# Mutating a nanobody against a thioredoxin domain-containing protein

## The starting design

The starting design was a nanobody of 123 residues, set against a thioredoxin domain-containing protein from Propionibacteriales, possibly one domain of a longer chain. Every structure and effect on binding here came from prediction, so each is a plausible estimate and not a measurement.

Target sequence: MTRLVAGLAAAALLLSACSTAEDEGAGGTAGFVGGDGSVTIIAPEERSEAPALEGETLDGETLSTADFAGQPLIINVWGSWCAPCRAEAPELVKSSEELEGTANFLGINTRDTVAAALAFERSFGIGYPSLHDPDGVLLLEFAQLPPKAIPSTVVIDAEGRVAARVLGEVSASTLKGIVEDVNAS

Starting binder sequence: QVQLVESGGGLVQAGGSLRLSCTASGRTSSLQSMAWFRQAPGKERDRVSAINLKVGRTWYHDSVKGRFTISRDNAKNTVYLQMNSLKPEDTAVYYCAASLNVGEKYPENYKYWGQGTQVTVSS

In silico complex, binder last:
Amino acid sequence: MTRLVAGLAAAALLLSACSTAEDEGAGGTAGFVGGDGSVTIIAPEERSEAPALEGETLDGETLSTADFAGQPLIINVWGSWCAPCRAEAPELVKSSEELEGTANFLGINTRDTVAAALAFERSFGIGYPSLHDPDGVLLLEFAQLPPKAIPSTVVIDAEGRVAARVLGEVSASTLKGIVEDVNAS
Amino acid sequence: QVQLVESGGGLVQAGGSLRLSCTASGRTSSLQSMAWFRQAPGKERDRVSAINLKVGRTWYHDSVKGRFTISRDNAKNTVYLQMNSLKPEDTAVYYCAASLNVGEKYPENYKYWGQGTQVTVSS
Repeated sequence: MTRLVAGLAAAALLLSACSTAEDEGAGGTAGFVGGDGSVTIIAPEERSEAPALEGETLDGETLSTADFAGQPLIINVWGSWCAPCRAEAPELVKSSEELEGTANFLGINTRDTVAAALAFERSFGIGYPSLHDPDGVLLLEFAQLPPKAIPSTVVIDAEGRVAARVLGEVSASTLKGIVEDVNAS
Repeated sequence: QVQLVESGGGLVQAGGSLRLSCTASGRTSSLQSMAWFRQAPGKERDRVSAINLKVGRTWYHDSVKGRFTISRDNAKNTVYLQMNSLKPEDTAVYYCAASLNVGEKYPENYKYWGQGTQVTVSS
């Protein structure tokens, strides 16, 4: 009877590991696990049309995701308050330079002030626009993203369909690979 | 390769108007957007206005909103900046720029540039 108690203590430690796995669950269903984030790539025949998100940019102009038709569009959800978003920003800038003319970038700046978001953009050299989403409402309309997915990245193909999703930080090399796959399909 | 040629700069009195033109030539089908930047002496080059060449959506810096209008003539590969109610503060070299991407905000993100045209607004 006393030896069964030692086995239960080991099972409790495994339950703690399961809790850690639940914390990763927002990104755990993709084809990549660990490293620079979970990646889901959708085959062309399985892609669905992305919703058109329209809003005001951080500069106060109206912009729609539909304005980017004809090239892949990389949508990145971020906030200046988000430490992993700060760690990711240099990779996004590098990627936007490498993919110039091949793909477009659009941020969704969520639960942030315009002043803080603009300061973040300038400090990292982010040149592409962001929609301002101070209340998180645009994220809810974008049903492919879980509510806790910050940072996260969605790739829209040239036809306006959702082609890939990355939960967590993304690297320039990962985005290059995704855009190559999307353009090849 | 794309070349951009500006025209329409000059000297005008405050309250006056000028129209700038920028004609693109070469491999223009790859262009996604065009913009006007301006640079006063000792200042950084700042974006004044921009236009999406595919859908026609426009952007204006707050300092020129209501006074400046950007437009395009796709048949001529030309973008215009109509500048009304000019102020001495609008005095600068104005540059046409073009990008392979939508919505680029900073000079370093534009691949093609014109030589610039001087606009001088006297009091």

Numbering runs sequentially along each chain and follows no antibody scheme.

The binder's CDR2 lay against target D67, on a helix: N52 hydrogen-bonded to its backbone, V55 leaned on it, and R57 formed a salt bridge with it. Binder W59 rested on target E61, while framework residues R47 and K65 paired with target D59 and E61, respectively.

In CDR3, binder L100, N101 and V102 covered the target stretch from E100 to N104, with V102 also reaching target F68. Binder K105 and Y106 met the target loop at G127, and K105 paired with target E121.

Each trial mutated the working design, the best found up to that point, and was compared with it. Mutations were discarded unless noted as kept.

## Trial 1: T58→N

Binder T58, in CDR2, had no steady contact with the target. In the presence of T58→N, predicted binding appeared unaffected. The asparagine made no lasting contact either, which probably explains the indifference. Elsewhere, binder W59 gained a hydrogen bond to the backbone of target D59, while binder R47 lost its salt bridge and N52 its hydrogen bond.

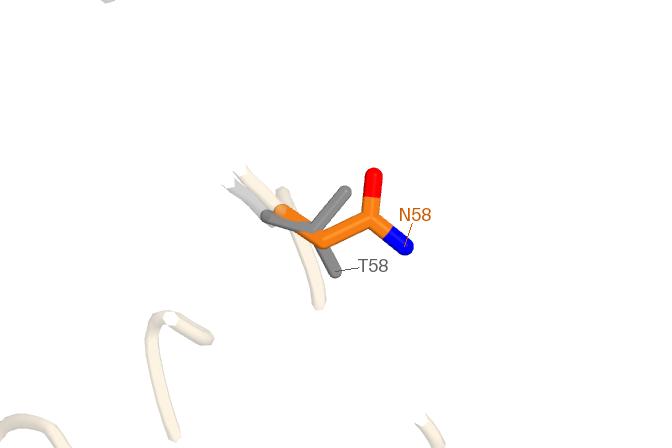
T58→N, with the old side chain gray and the new one orange; target residues would be blue, but none is close enough to draw. Throughout, dashed lines are the polar contacts of just the one model drawn; the description keeps to bonds found in a majority of the models.

## Trial 2: N101→S

Binder N101, in CDR3, rested on target E100 and hydrogen-bonded to target N104 and the backbone of G101 and A103. Introducing N101→S brought a decline in predicted binding. Serine only grazed target E100 and N104, and binder V102 lost its packing against N104. An amide can donate and accept several hydrogen bonds at once, and a shorter hydroxyl probably could not span the same partners.

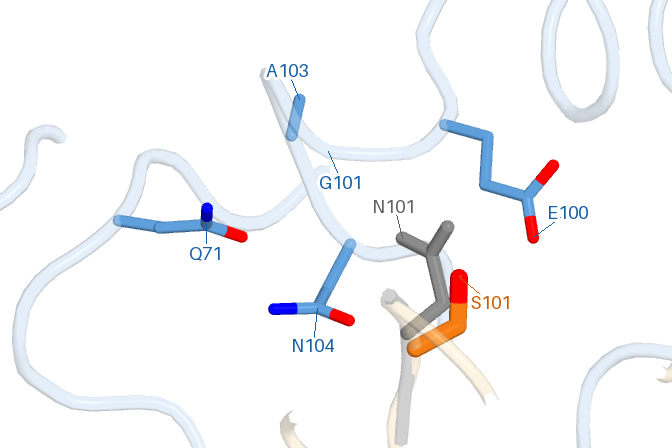
N101→S, with target Q71, E100, G101, A103 and N104.

## Trial 3: R57→I and V102→R

Binder R57 lay against target D67 and formed a salt bridge with it. Binder V102 packed against target F68 and N104, and its backbone hydrogen-bonded to N104. I'd call this pair a heavy loser for predicted binding. No reliable pose emerged. Losing the salt bridge or placing a long, charged side chain beside F68 could each have hurt, and their effects could not be separated.

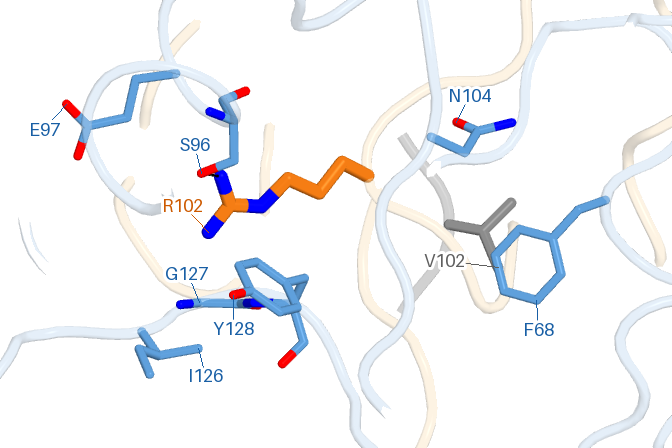
V102→R, with target residues including F68, N104 and I126 to Y128.

## Trial 4: V55→N and K111→H

Binder V55, in CDR2, leaned on target D67, while K111, in CDR3, only brushed target E100. With both mutations present, predicted binding appeared greatly diminished, and the binder could not be placed with confidence. Losing valine's branched shape or lysine's charge near an acidic residue may have mattered, but neither was tested alone.

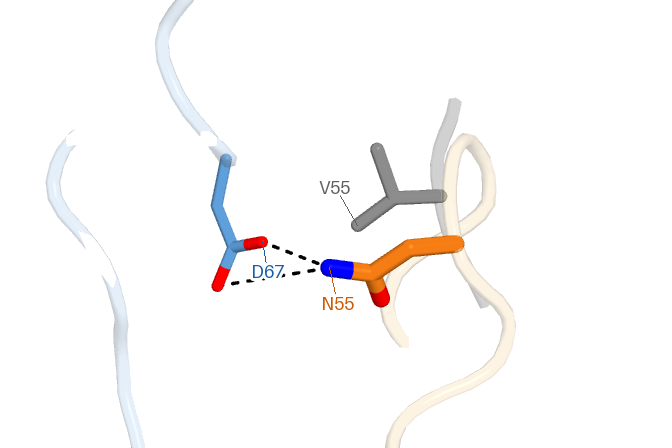
V55→N, with target D67.

## Trial 5: L100→A and N101→L

Binder L100 covered target E100 and G101, beside the hydrogen bonds made by binder N101. Making both mutations gave a steep decline in predicted binding and left the pose uncertain. Alanine offers less surface for packing, and leucine's side chain cannot hydrogen-bond. The latter fitted the lesson of N101→S, though either mutation could have contributed.

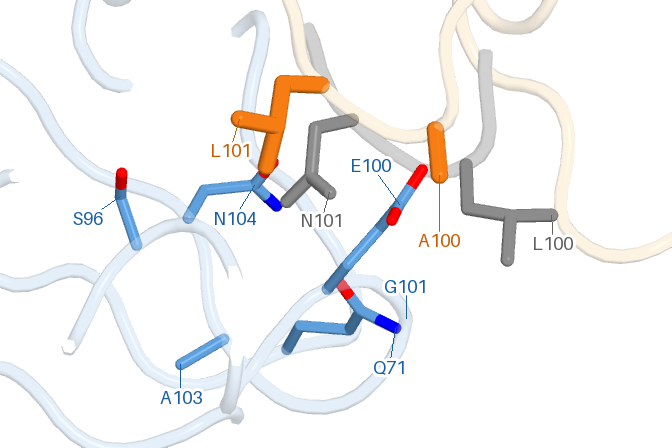
L100→A and N101→L, with target residues including E100, G101, A103 and N104.

## Trial 6: L100→H

Here binder L100, which lay over target E100 and G101, was mutated alone. I'd call L100→H a loser for predicted binding. Histidine kept the contact with G101 but not with E100. New links from binder Q32 to target Q71 and from binder K105 to target D59 did not compensate. A flat, polar ring probably fitted this loop less well than leucine's flexible hydrocarbon.

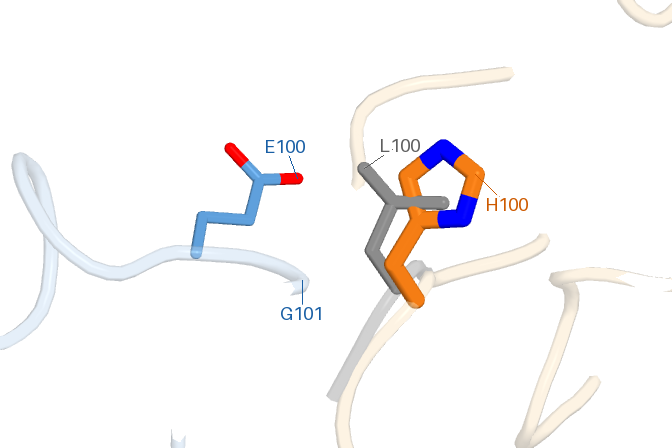
L100→H, with target E100 and G101.

## Trial 7: G103→E

Binder G103, in CDR3, made only glancing contact with target G127 and P129. In the presence of G103→E, predicted binding appeared sharply diminished, with no dependable pose. Glycine fits tight spaces and allows backbone angles that other residues resist, so a side chain may have crowded the interface or bent the loop. Negative charge near target E61 may have added to the cost.

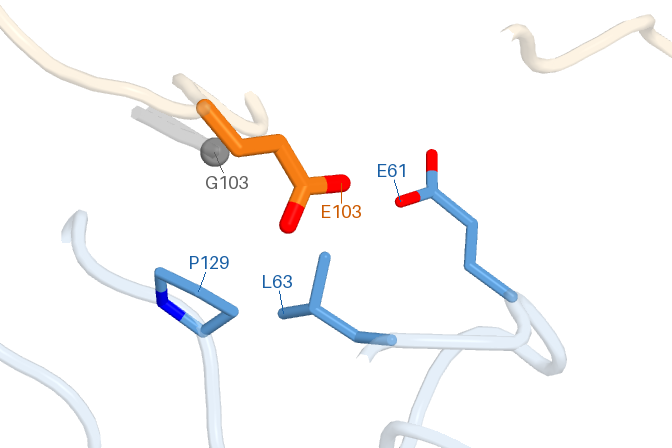
G103→E, with target E61, L63 and P129.

## Trial 8: R57→T and E104→M

Binder R57 held its salt bridge to target D67, while binder E104, in CDR3, scarcely reached target G127 and Y128. Introducing the pair gave an improvement in predicted binding, and both mutations were kept in the working design.

Methionine packed against G127 and Y128, whereas threonine only brushed D67, and binder R47 lost its salt bridge. Trading a carboxylate for a flexible, nonpolar side chain plausibly suited that loop, but neither mutation could be credited alone. The R57 salt bridge was evidently dispensable in this combination.

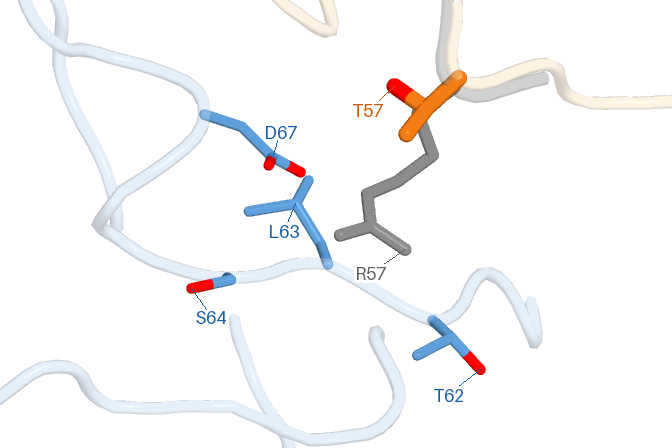
R57→T, with target T62, L63, S64 and D67.

## Trial 9: T57→Y and N109→L

Binder T57 lightly touched target D67, and N109, in CDR3, lightly touched target E100 and G127. I'd call these mutations, taken together, a heavy loser for predicted binding. No trustworthy pose was found. Tyrosine may have been too bulky, or asparagine may have helped shape CDR3; such faint contacts did not settle the matter.

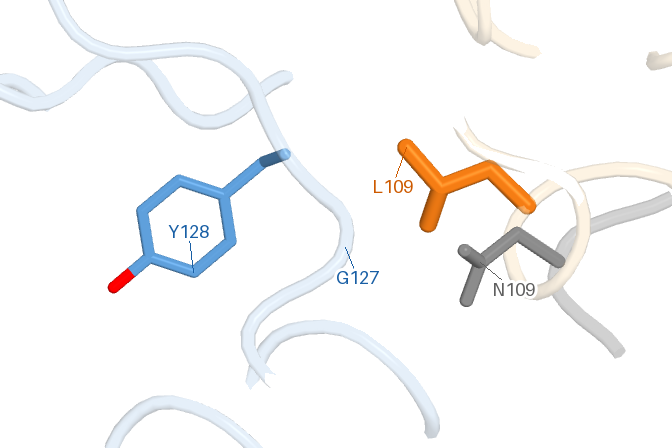
N109→L, with the variant laid onto the earlier design's pose beside target G127 and Y128.

## Trial 10: T57→R and K105→A

Binder T57 sat at the edge of target D67. Binder K105 formed a salt bridge with target E121, lay against G127 and shared a backbone hydrogen bond with it. With both mutations in place, predicted binding appeared much diminished, and the pose became uncertain. Arginine at 57 had been tolerated in the starting design, so suspicion fell on the lost lysine, though the trial did not isolate it.

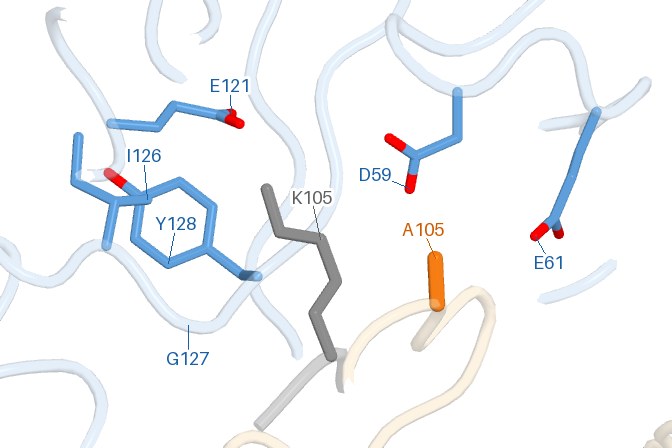
K105→A, with target residues including D59, E121 and G127.

## Trial 11: G103→Y

Binder G103 lay just within reach of target G127 and P129. Introducing G103→Y produced a large decline in predicted binding. Yet tyrosine packed against target D67 and F68, and binder K105 gained a salt bridge to target D59. Added contacts need not mean a better design. Since charged and aromatic replacements both fared badly, the position probably needed glycine's small size or backbone freedom.

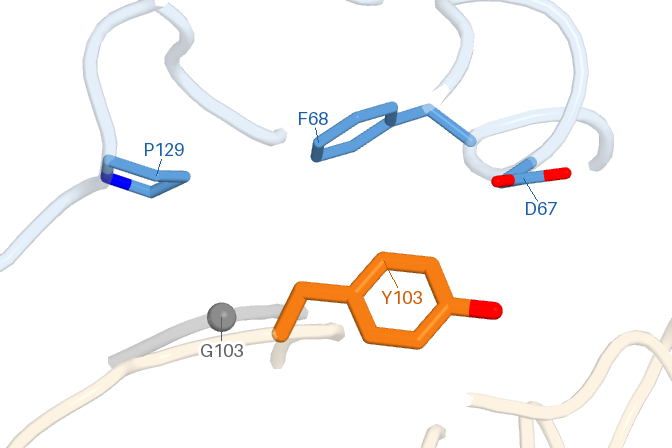
G103→Y, with target D67, F68 and P129.

## Trial 12: L100→H and K105→L

Binder L100 rested on target E100 and G101, and binder K105 engaged target E121 and G127. I'd call the combination a severe loser for predicted binding, and it yielded no convincing pose. L100→H alone had cost less in an earlier working design, suggesting that K105→L added damage. Leucine keeps some of lysine's hydrocarbon but cannot pair with E121.

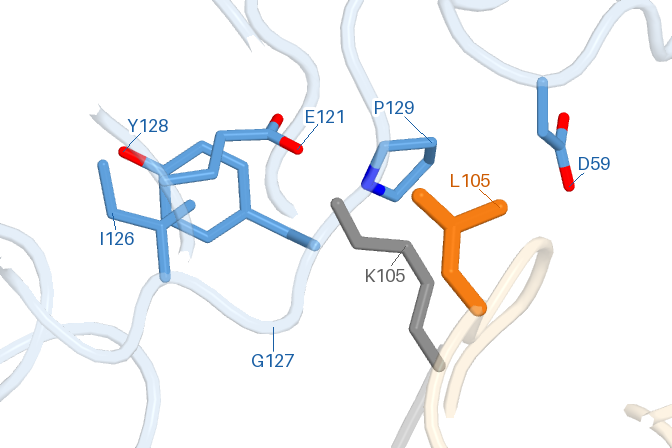
K105→L, with target residues including D59, E121 and G127.

## Trial 13: V102→L

Binder V102 nestled against target F68 and N104, with a backbone hydrogen bond to the latter. In the presence of V102→L, predicted binding appeared essentially unaffected, and valine stayed. Leucine preserved the F68 contact and the backbone bond but no longer packed against N104. Binder Q32 and R47 gained polar contacts, while N52 lost its hydrogen bond and N101 some packing. The site seemed to accept either aliphatic side chain.

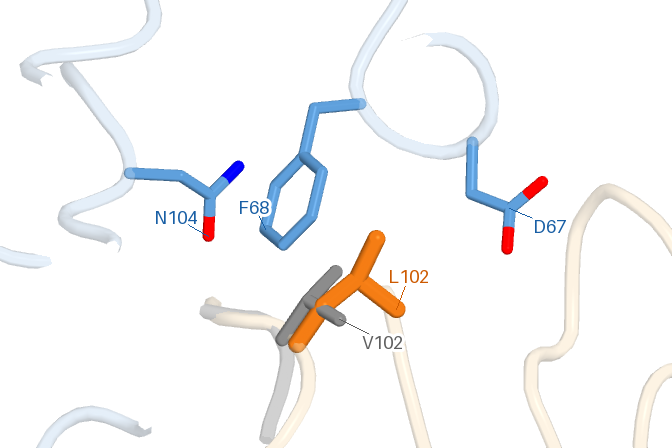
V102→L, with target D67, F68 and N104.

## Trial 14: S33→D

Binder S33, in CDR1, made no lasting contact with the target. Introducing S33→D gave an improvement in predicted binding, and it was kept in the working design. Aspartate made no steady contact either, and binder N101 lost its packing against target E100. The contacts did not explain the gain; an effect on the binder's own loops was one possibility.

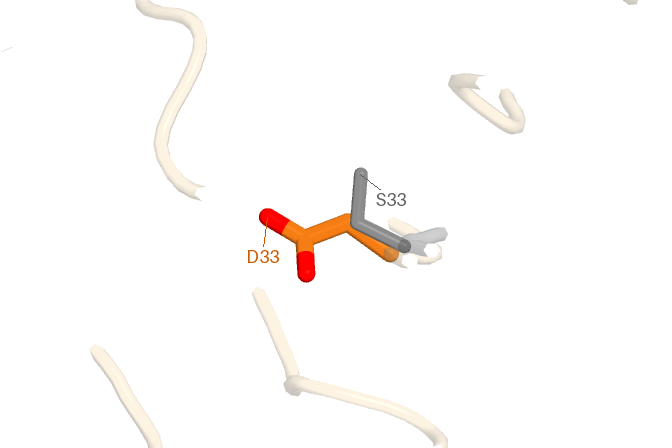
S33→D, with no target residue close enough to draw.

## Trial 15: N52→L

Binder N52, in CDR2, hydrogen-bonded to the backbone of target D67. I'd call N52→L a loser for predicted binding. Leucine packed against D67 instead, and binder K105 gained a salt bridge to target D59. Placing hydrocarbon where a backbone group had found a polar partner was probably a poor exchange.

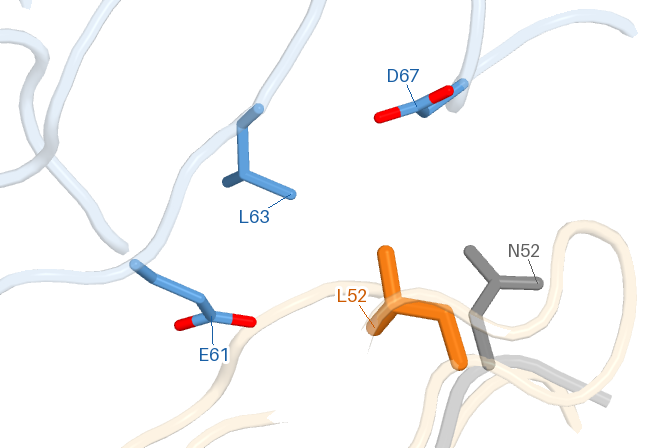
N52→L, with target E61, L63 and D67.

## Trial 16: N109→D

Binder N109 only skimmed target E100 and G127. In the presence of N109→D, predicted binding appeared diminished. Aspartate made the same faint contacts, so these did not account for the loss. The two side chains have nearly the same shape, which pointed to repulsion from target E100 or to the loss of an amide that supported CDR3.

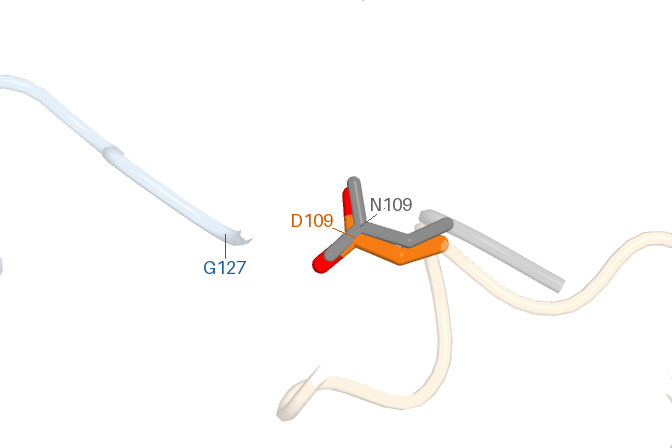
N109→D, with target G127.

## Trial 17: V55→T

Binder V55 leaned on target D67 without hydrogen-bonding to it. Introducing V55→T brought an improvement in predicted binding, and it was kept in the working design. Threonine hydrogen-bonded to D67, and binder W59 gained packing against target D59. Threonine probably succeeded by preserving valine's branched shape while adding a hydroxyl. Asparagine, tried here only alongside K111→H, is also polar but lacks that shape.

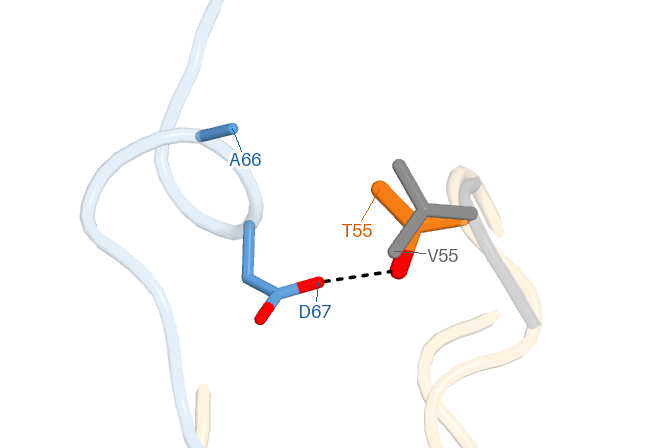
V55→T, with target A66 and D67.

## Trial 18: V102→N

Binder V102 lay against target F68 and N104 and bonded to N104 through its backbone. I'd call V102→N a heavy loser for predicted binding, with no credible pose remaining. Leucine had been tolerated, whereas asparagine and, in a paired trial, arginine had not. The surface beside F68 therefore seemed to need a nonpolar partner.

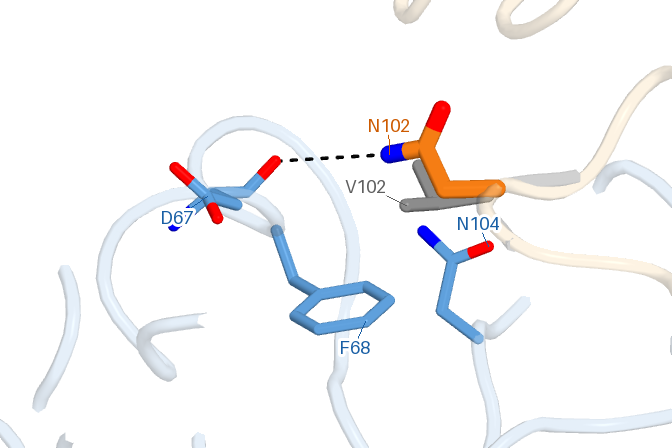
V102→N, with target D67, F68 and N104.

## The final design

The best design overall carried S33→D, V55→T, R57→T and E104→M. Its predicted binding was far better than the starting design's, and its interface was modelled with confidence.

Final binder sequence: QVQLVESGGGLVQAGGSLRLSCTASGRTSSLQDMAWFRQAPGKERDRVSAINLKTGTTWYHDSVKGRFTISRDNAKNTVYLQMNSLKPEDTAVYYCAASLNVGMKYPENYKYWGQGTQVTVSS

In this model, binder T57 joined N52 and T55 in hydrogen-bonding to target D67. Binder Q32 bonded to target Q71, and the backbone of binder Y60 to target E61.

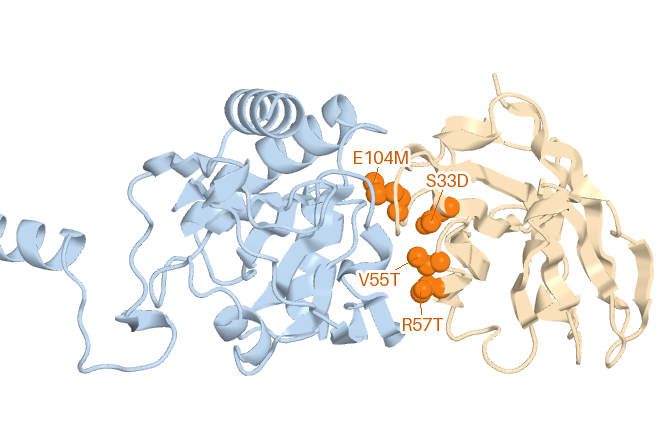
The whole final complex, with the target pale blue, the binder pale orange and side chains that differ from the start as orange spheres.

## What this target wants from a binder

In CDR3, the predictions favored leucine at binder position 100 over target E100 and G101, asparagine at 101 for hydrogen bonds along the same stretch, and valine or leucine at 102 against target F68. They favored glycine at 103 and, on evidence from paired mutations only, methionine at 104 against target G127 and Y128 and lysine at 105 opposite target E121.

Around target D67, they favored compact hydrogen-bonding side chains: asparagine at binder position 52 and threonine at 55, with threonine at 57 supported only as part of a pair. Binder W59, K65 and Y106 also contributed contacts but were never varied. Aspartate at binder position 33 was favored for reasons the contacts left open.

The predictions argued against bulk at binder position 103, polar side chains at 100 and 102, negative charge at 109, and giving up the amides at 52 and 101. Overall, they favored matching each side chain's shape and polarity to its patch of the target over simply adding contacts or salt bridges.